# Fitting an antibody to a DUF465 domain-containing protein

A lone cysteine sits among leucines and arginines on the helical surface of our target, a DUF465 domain-containing protein. The binder is an antibody Fv with a heavy and a light chain.

Target: MDTTSPSDIALKLAELRQQHRALDERIAQLAANAGDELEAKRLKRRKLQLKDCIARLESLLIPDEPA

Starting design: VH: EVQLVESGGGLVQPGGSLRLSCAASGFSFWFSTMNWVRQAPGKGLEWVGEIRWNPDGITTHYAESVKGRFTISRDDSKNSLYLQMNSLKTEDTAVYYCARLDSWVVDVSGNNNNEAPWGQGTTVTVSS VL: DIVMTQTPLSLSVTPGQPASISCKSSQSLVDSDGDTLLNWVLQKPGQSPQRLIYEAIFRSSGVPDRFSGSGSGTDFTLKISRVEAEDVGVYYCMQDYGNGTFGQGTKLEIK

Backbone model:
């Protein structure tokens, strides 16, 4: 199985998007409870890092076309 | 459940070769930086190397003591990590662990025994 | 490589008393995102290592609150507020900022 195929990239994207949604849910839970501000800030940084990975993988699915 | 299981250890003569395996489950293996760490008898933990996924490609890094002799690889379709050890020396005698060590962790499980998991170890003995 | 230096290398503690372990790195462990990439790992007798603290201050899931981490930059401390018999083992600091490295370990014993 080719690890760089479009279908393999799509599977990786689906997994990363699921992790991104899980982070959103966890951050919302922490926001509902006072006293978890450091953990919430850390998870928000991780969410941005994950979003960057998703964006990089999405760019691999868009072919570059000559002008 | 997060789990790592090492295998492939054994007795080998100096100059010989051995291949260790690590079977992973319960977490995003392909996205994780995986590590090999060893512990010689009666000694502390020594990092051996890592294999890391990046959007631009897979990278590996090694401790100076093993560089050029050891090769880390992975098979994401089998959730398996490998350590190929060549030109083995008596000082390579150790218990070898596979582990996730990085601080970037999405802890959705809450299970402390499986968080940042380490395997049980596999023993390599290099002796005449 | 980043050198990790632990003190003390051995510690004998009466149950119920506090314990403190120091770790110094040869360079800053703070990355470009502001995260401090320092972990504390415990290896109990006959067991595989387990992570106690990540990013210098955060307890891993299930780790009792008598364990705490502090410090930043190059100087780090692990504290146990009240040592219990189950805390016996070897404690390592470990960095994952660069190529991973471990401190020498601190053996904790009950006296």

Every structure and outcome here comes from computer prediction, not from an experiment. Each trial mutates the best design so far, the incumbent. Numbering is sequential along each chain, not by an antibody scheme. Binder residues are marked heavy or light, and all others are the target's.

Trial 1. Q: What does heavy S103→D do in CDR-H3? A: Predicted affinity hardly moves, and the incumbent stays. A backbone hydrogen bond to target R46 gives way to a salt bridge with R42, while the loop adds contacts with E15 and Q19. The gains and the loss may cancel.

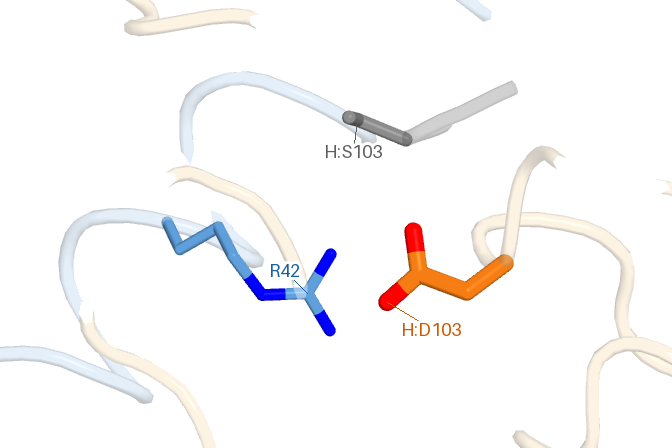
Heavy S103→D near target R42, with the old binder laid onto the new pose, the old side chain gray, the new one orange and the target blue. Only one of the repeated predictions is pictured each time, with dashes for its possible hydrogen bonds; some don't hold up in repeat predictions, and the text doesn't count them.

Trial 2. Q: How does heavy S28→K / light Y54→A fare? A: The pair is predicted to be harmless, but is not kept. Lysine replaces serine's hydrogen bonds to E15 and Q19 with packing and a salt bridge at E15. Alanine gives up the framework tyrosine's hold on R42. One mutation could be masking the other.

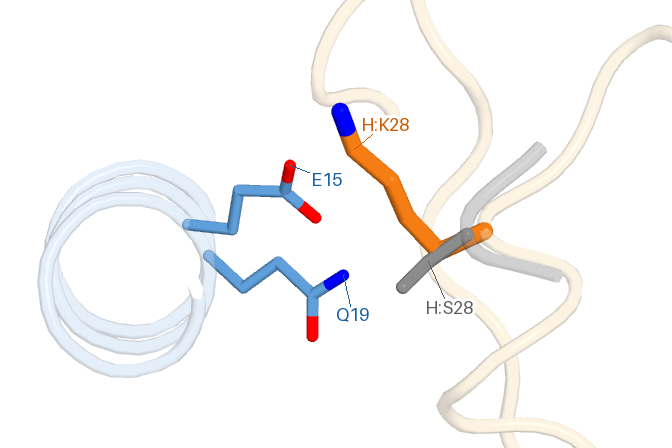
Heavy S28→K beside target E15 and Q19.

Trial 3. Q: What about light D35→Y / light F58→E? A: By the model, this design is far less likely to bind. The aspartate pairs with R45 in the incumbent, and the phenylalanine rests against L38, E39 and R42. The variant cannot be placed reliably, but removing a salt bridge and putting an acid near E39 are both plausible costs.

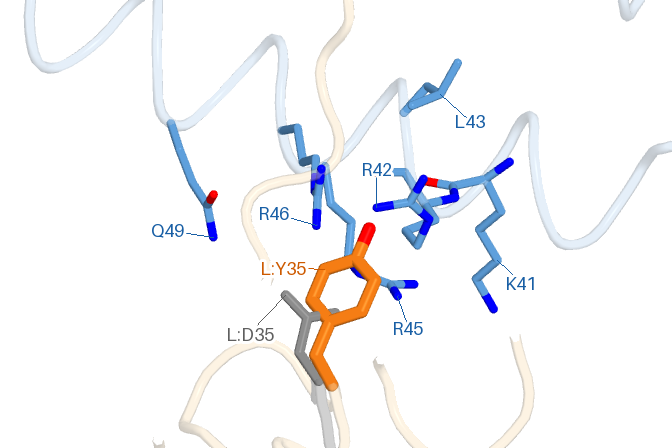
Light D35→Y, laid onto the earlier design's pose, near target R42, R45, R46 and Q49.

Trial 4. Q: What happens with heavy V105→D in CDR-H3? A: The modelled interaction gets stronger, making this the incumbent. Valine only grazes R46, whereas aspartate forms a salt bridge with R42, and its charge probably suits this cluster of arginines. Heavy V108 also reaches Q18, and light D35 gains a hydrogen bond to Q49.

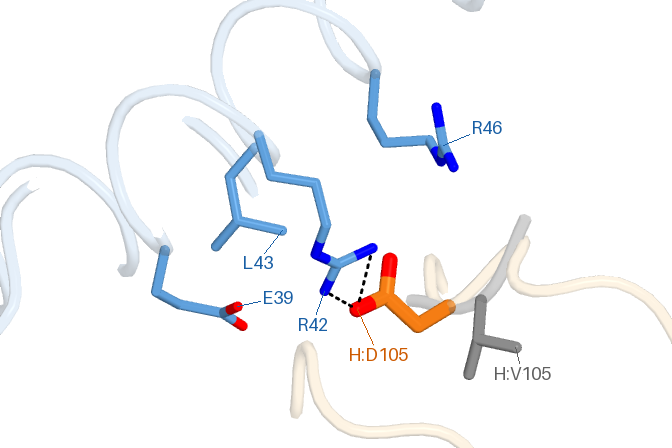
Heavy V105→D among target E39, R42, L43 and R46.

Trial 5. Q: What comes of heavy W53→I / heavy I58→Y / light D35→I / light F58→W? A: Predicted affinity is much lower, and the pose changes. Heavy I53 loses the tryptophan's contact with L57. Light I35 still touches R45 but cannot form the aspartate's salt bridges to R45 and R46. Light W58 keeps L38 and R42 but drops E39, and heavy position 58 has no stable partner either way. No single mutation can be blamed.

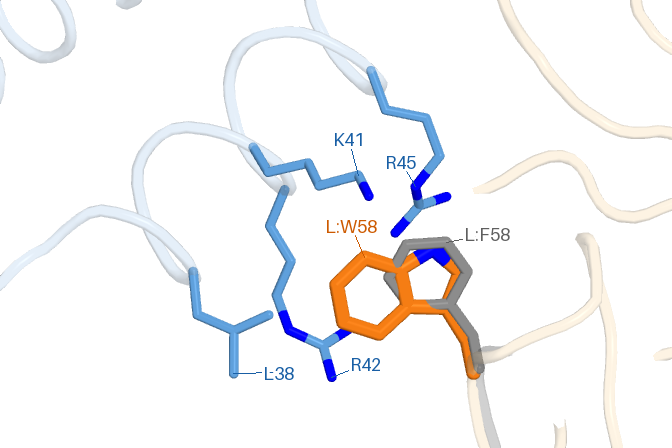
Light F58→W near target L38, K41, R42 and R45, with the old binder laid onto the new pose.

Trial 6. Q: And heavy D56→E / light D33→N / light D35→E / light D96→I? A: The set is predicted to be helpful and is carried forward. Heavy E56 preserves the salt bridge to R56, while neighbouring heavy P55 gains L57. Light N33 stays against Q49 without its former hydrogen bond, and light E35 retains contact with R45 and Q49 but loses the R45 salt bridge. Light position 96 remains off the interface. These contacts do not clearly explain the gain.

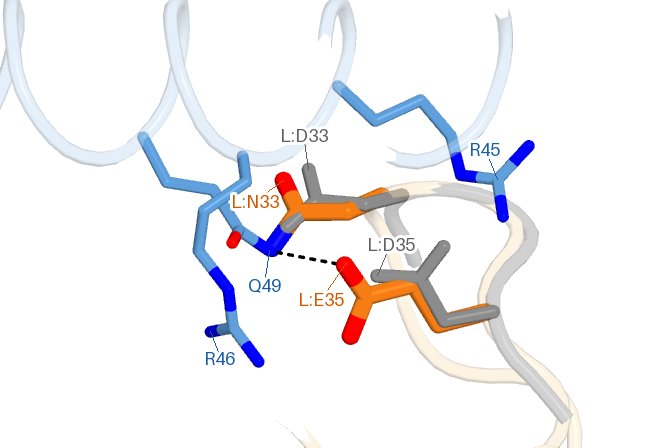
Light D35→E / light D33→N beside target R45, R46 and Q49.

Trial 7. Q: What does heavy D107→L / heavy S109→N do in CDR-H3? A: Predicted affinity is higher, and both mutations join the incumbent. Where aspartate only brushes Q19, leucine lies against Q18 and Q19 and adds a backbone hydrogen bond to Q19. Glutamine's methylene groups offer a surface that leucine can cover. Heavy position 109 makes no lasting contact, so leucine is the likelier contributor, though this trial cannot separate them.

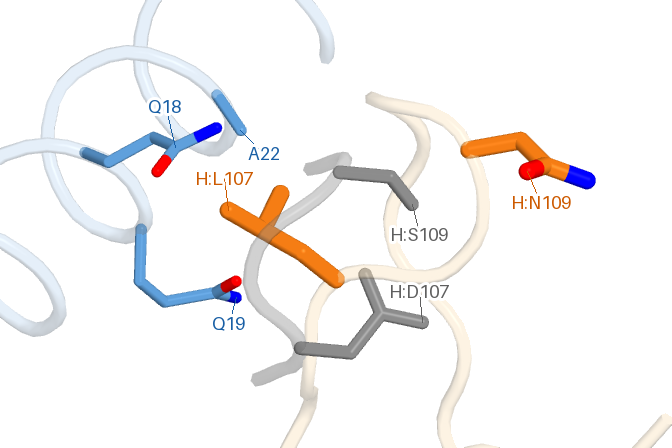
Heavy D107→L / heavy S109→N near target Q18, Q19 and A22.

Trial 8. Q: How does heavy W30→I fare in CDR-H1? A: The modelled interaction gets much weaker. Tryptophan spans K12, E15 and L16 and hydrogen bonds to E15, while the variant has no dependable pose. Isoleucine is hydrophobic too, so the missing ingredient is probably the broad ring, its hydrogen bond donor or both.

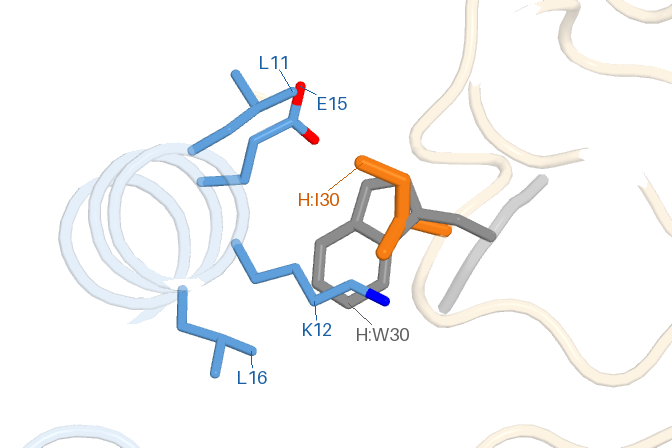
Heavy W30→I beside target L11, K12, E15 and L16.

Trial 9. Q: What about heavy V106→L in CDR-H3? A: It is predicted to be harmless, and the incumbent stands. The longer side chain settles on Q19, which valine scarcely reaches. However, heavy L107 loses its packing there and heavy D105 leaves L23, so contact seems merely to be redistributed.

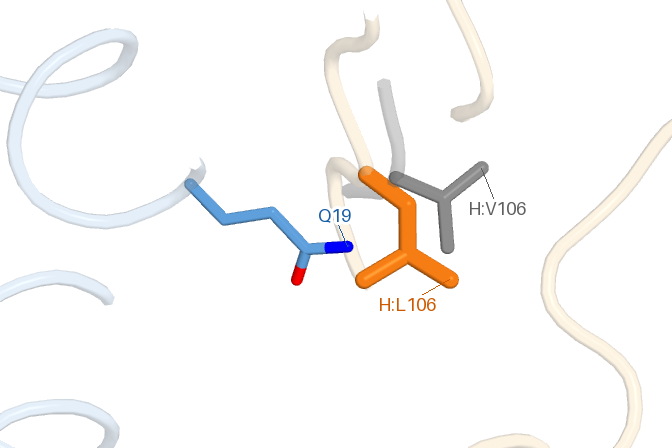
Heavy V106→L next to target Q19.

Trial 10. Q: What happens with heavy W53→T in CDR-H2? A: Binding becomes far less likely, by the model. In the incumbent, tryptophan covers K12, L16, L57 and the lone cysteine, C53. Threonine holds none of them and is presumably too small to span this largely nonpolar patch. Contacts elsewhere with L50, Q49 and R42 also disappear.

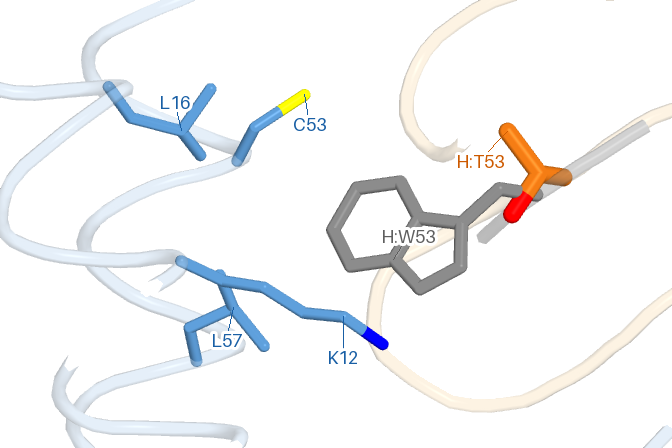
Heavy W53→T with target K12, L16, C53 and L57.

Trial 11. Q: And heavy I58→K, in the same loop? A: This mutation is predicted to be very harmful. The isoleucine has no regular target partner and the variant's placement is uncertain, so contacts offer no explanation. Lysine might disturb the loop's shape or bring unwelcome positive charge toward an arginine-rich surface.

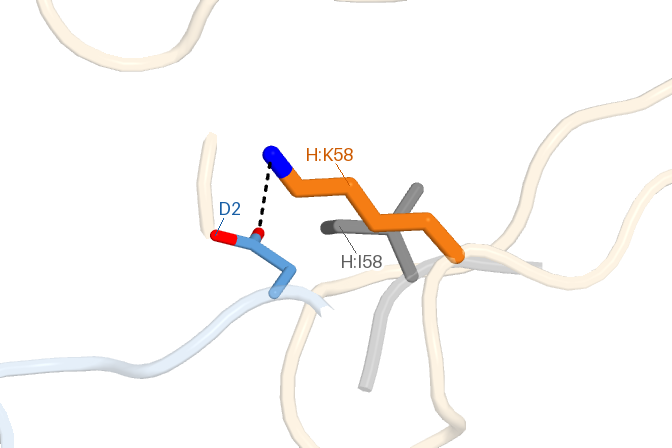
Heavy I58→K shown with target D2.

Trial 12. Q: What does heavy P55→G do in CDR-H2? A: Predicted affinity is far lower. Proline nestles against C53, R56 and L57, whereas glycine only skims R56, and light E55 loses its salt bridge to R42. Glycine removes a nonpolar ring and frees the backbone, and either could be costly.

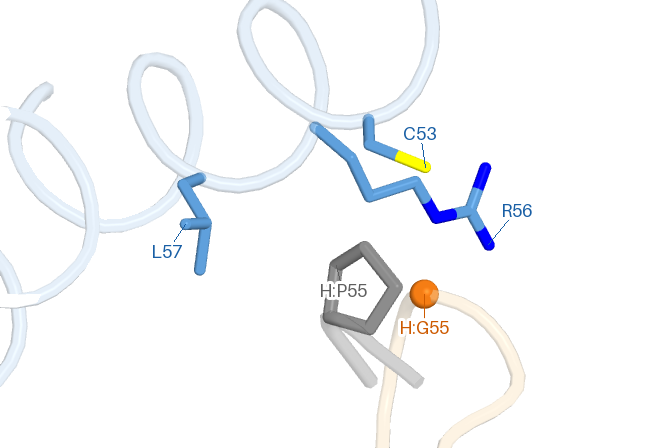
Heavy P55→G beside target C53, R56 and L57.

Trial 13. Q: What comes of heavy N112→I in CDR-H3? A: The modelled interaction is about as strong as before, so the mutation is not kept. Isoleucine turns several glancing contacts into packing against A22 and L23. That may be offset elsewhere, as heavy D105 leaves L23, light N33 leaves Q49 and light E55 loses its R42 salt bridge.

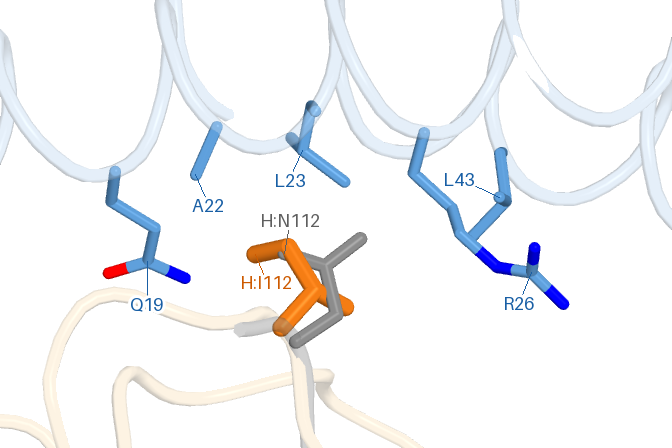
Heavy N112→I among target Q19, A22, L23, R26 and L43.

Trial 14. Q: How does heavy L107→D fare? A: The modelled interaction gets weaker. Restoring aspartate removes the contacts with Q18 and Q19, and heavy D105 loses both its L23 packing and its R42 salt bridge. Because heavy N109 stays in place, this reversal isolates the leucine's value.

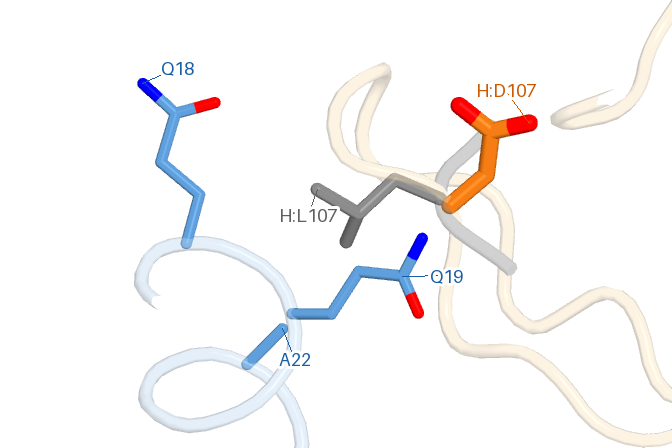
Heavy L107→D near target Q18, Q19 and A22.

Trial 15. Q: What about heavy P55→Y? A: It is predicted to be harmful, though less so than glycine. Tyrosine keeps R56 and L57 but misses C53, and heavy E56 no longer pairs with R56. With both a smaller and a larger residue falling short, proline's compact, rigid shape appears to matter.

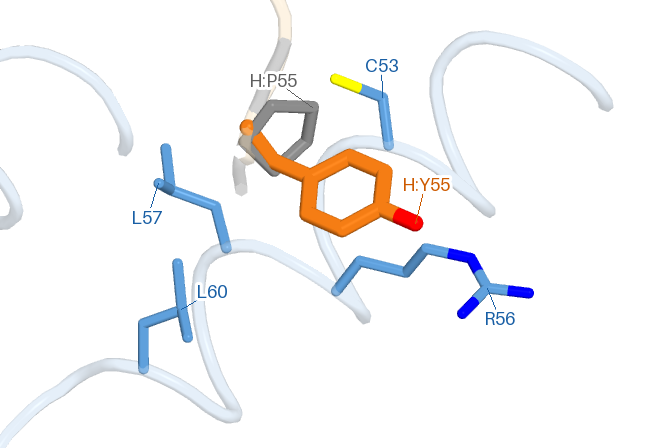
Heavy P55→Y beside target C53, R56, L57 and L60.

Trial 16. Q: What happens with heavy W30→I / light F58→Y? A: The variant is much less likely to bind, by the model. The incumbent's tryptophan covers K12, E15 and L16, and its phenylalanine covers L38, E39 and R42, but no trustworthy new pose emerges. The heavy mutation alone causes a large drop in trial 8, so the tyrosine's own effect remains unknown.

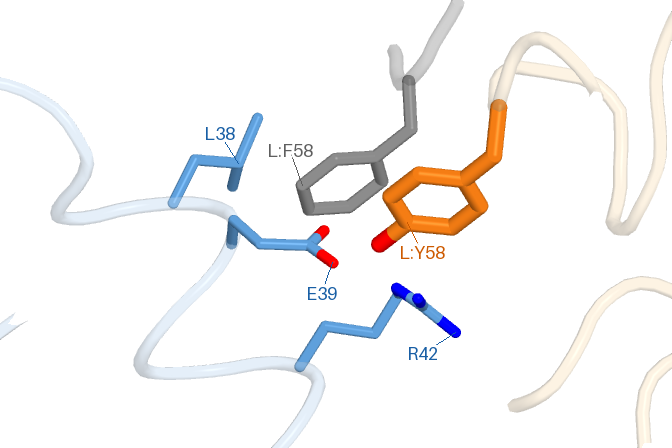
Light F58→Y near target L38, E39 and R42.

The best design overall comes from trial 7 and carries heavy D56→E / V105→D / D107→L / S109→N and light D33→N / D35→E / D96→I. Its predicted affinity is much higher than that of the starting design, with moderate confidence in the modelled interface.

Final design: VH: EVQLVESGGGLVQPGGSLRLSCAASGFSFWFSTMNWVRQAPGKGLEWVGEIRWNPEGITTHYAESVKGRFTISRDDSKNSLYLQMNSLKTEDTAVYYCARLDSWDVLVNGNNNNEAPWGQGTTVTVSS VL: DIVMTQTPLSLSVTPGQPASISCKSSQSLVDSNGETLLNWVLQKPGQSPQRLIYEAIFRSSGVPDRFSGSGSGTDFTLKISRVEAEDVGVYYCMQIYGNGTFGQGTKLEIK

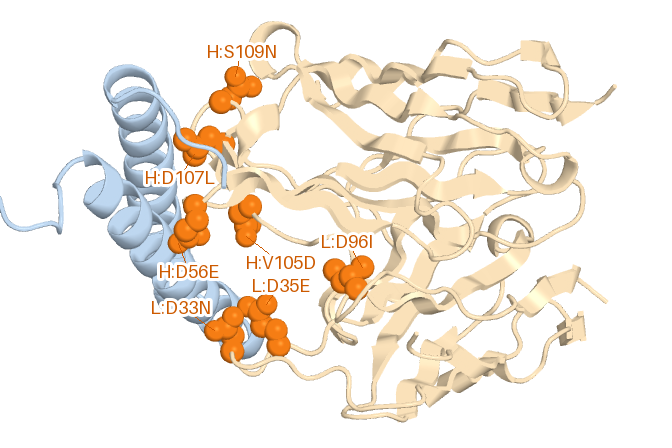
The whole final complex, with the target pale blue, the binder pale orange and side chains that differ from the start as orange spheres.

So what does this target want? Around K12, L16, C53 and L57, the predictions favor rings: tryptophan at heavy 30 and 53, and proline at heavy 55. Beside Q18 and Q19, they prefer leucine to aspartate at heavy 107.

At the arginines, they favor well-placed acids. Heavy D105 is the clearest case, pairing with R42 and R46 in the final model. Light E55 meets the same two, light E35 meets R46 and heavy E56 meets R56, though another acid at heavy 103 brings no gain. Heavy W104 and light F58 supply aromatic packing nearby, but neither is tested alone.

The predictions argue against shrinking heavy W30 or heavy W53, replacing heavy P55 or putting lysine at heavy 58. Removing the acid at light 35 also looks risky, although that evidence comes only from combined mutations. Extra hydrophobic bulk at heavy 106 or 112 earns nothing overall, apparently because other contacts give way.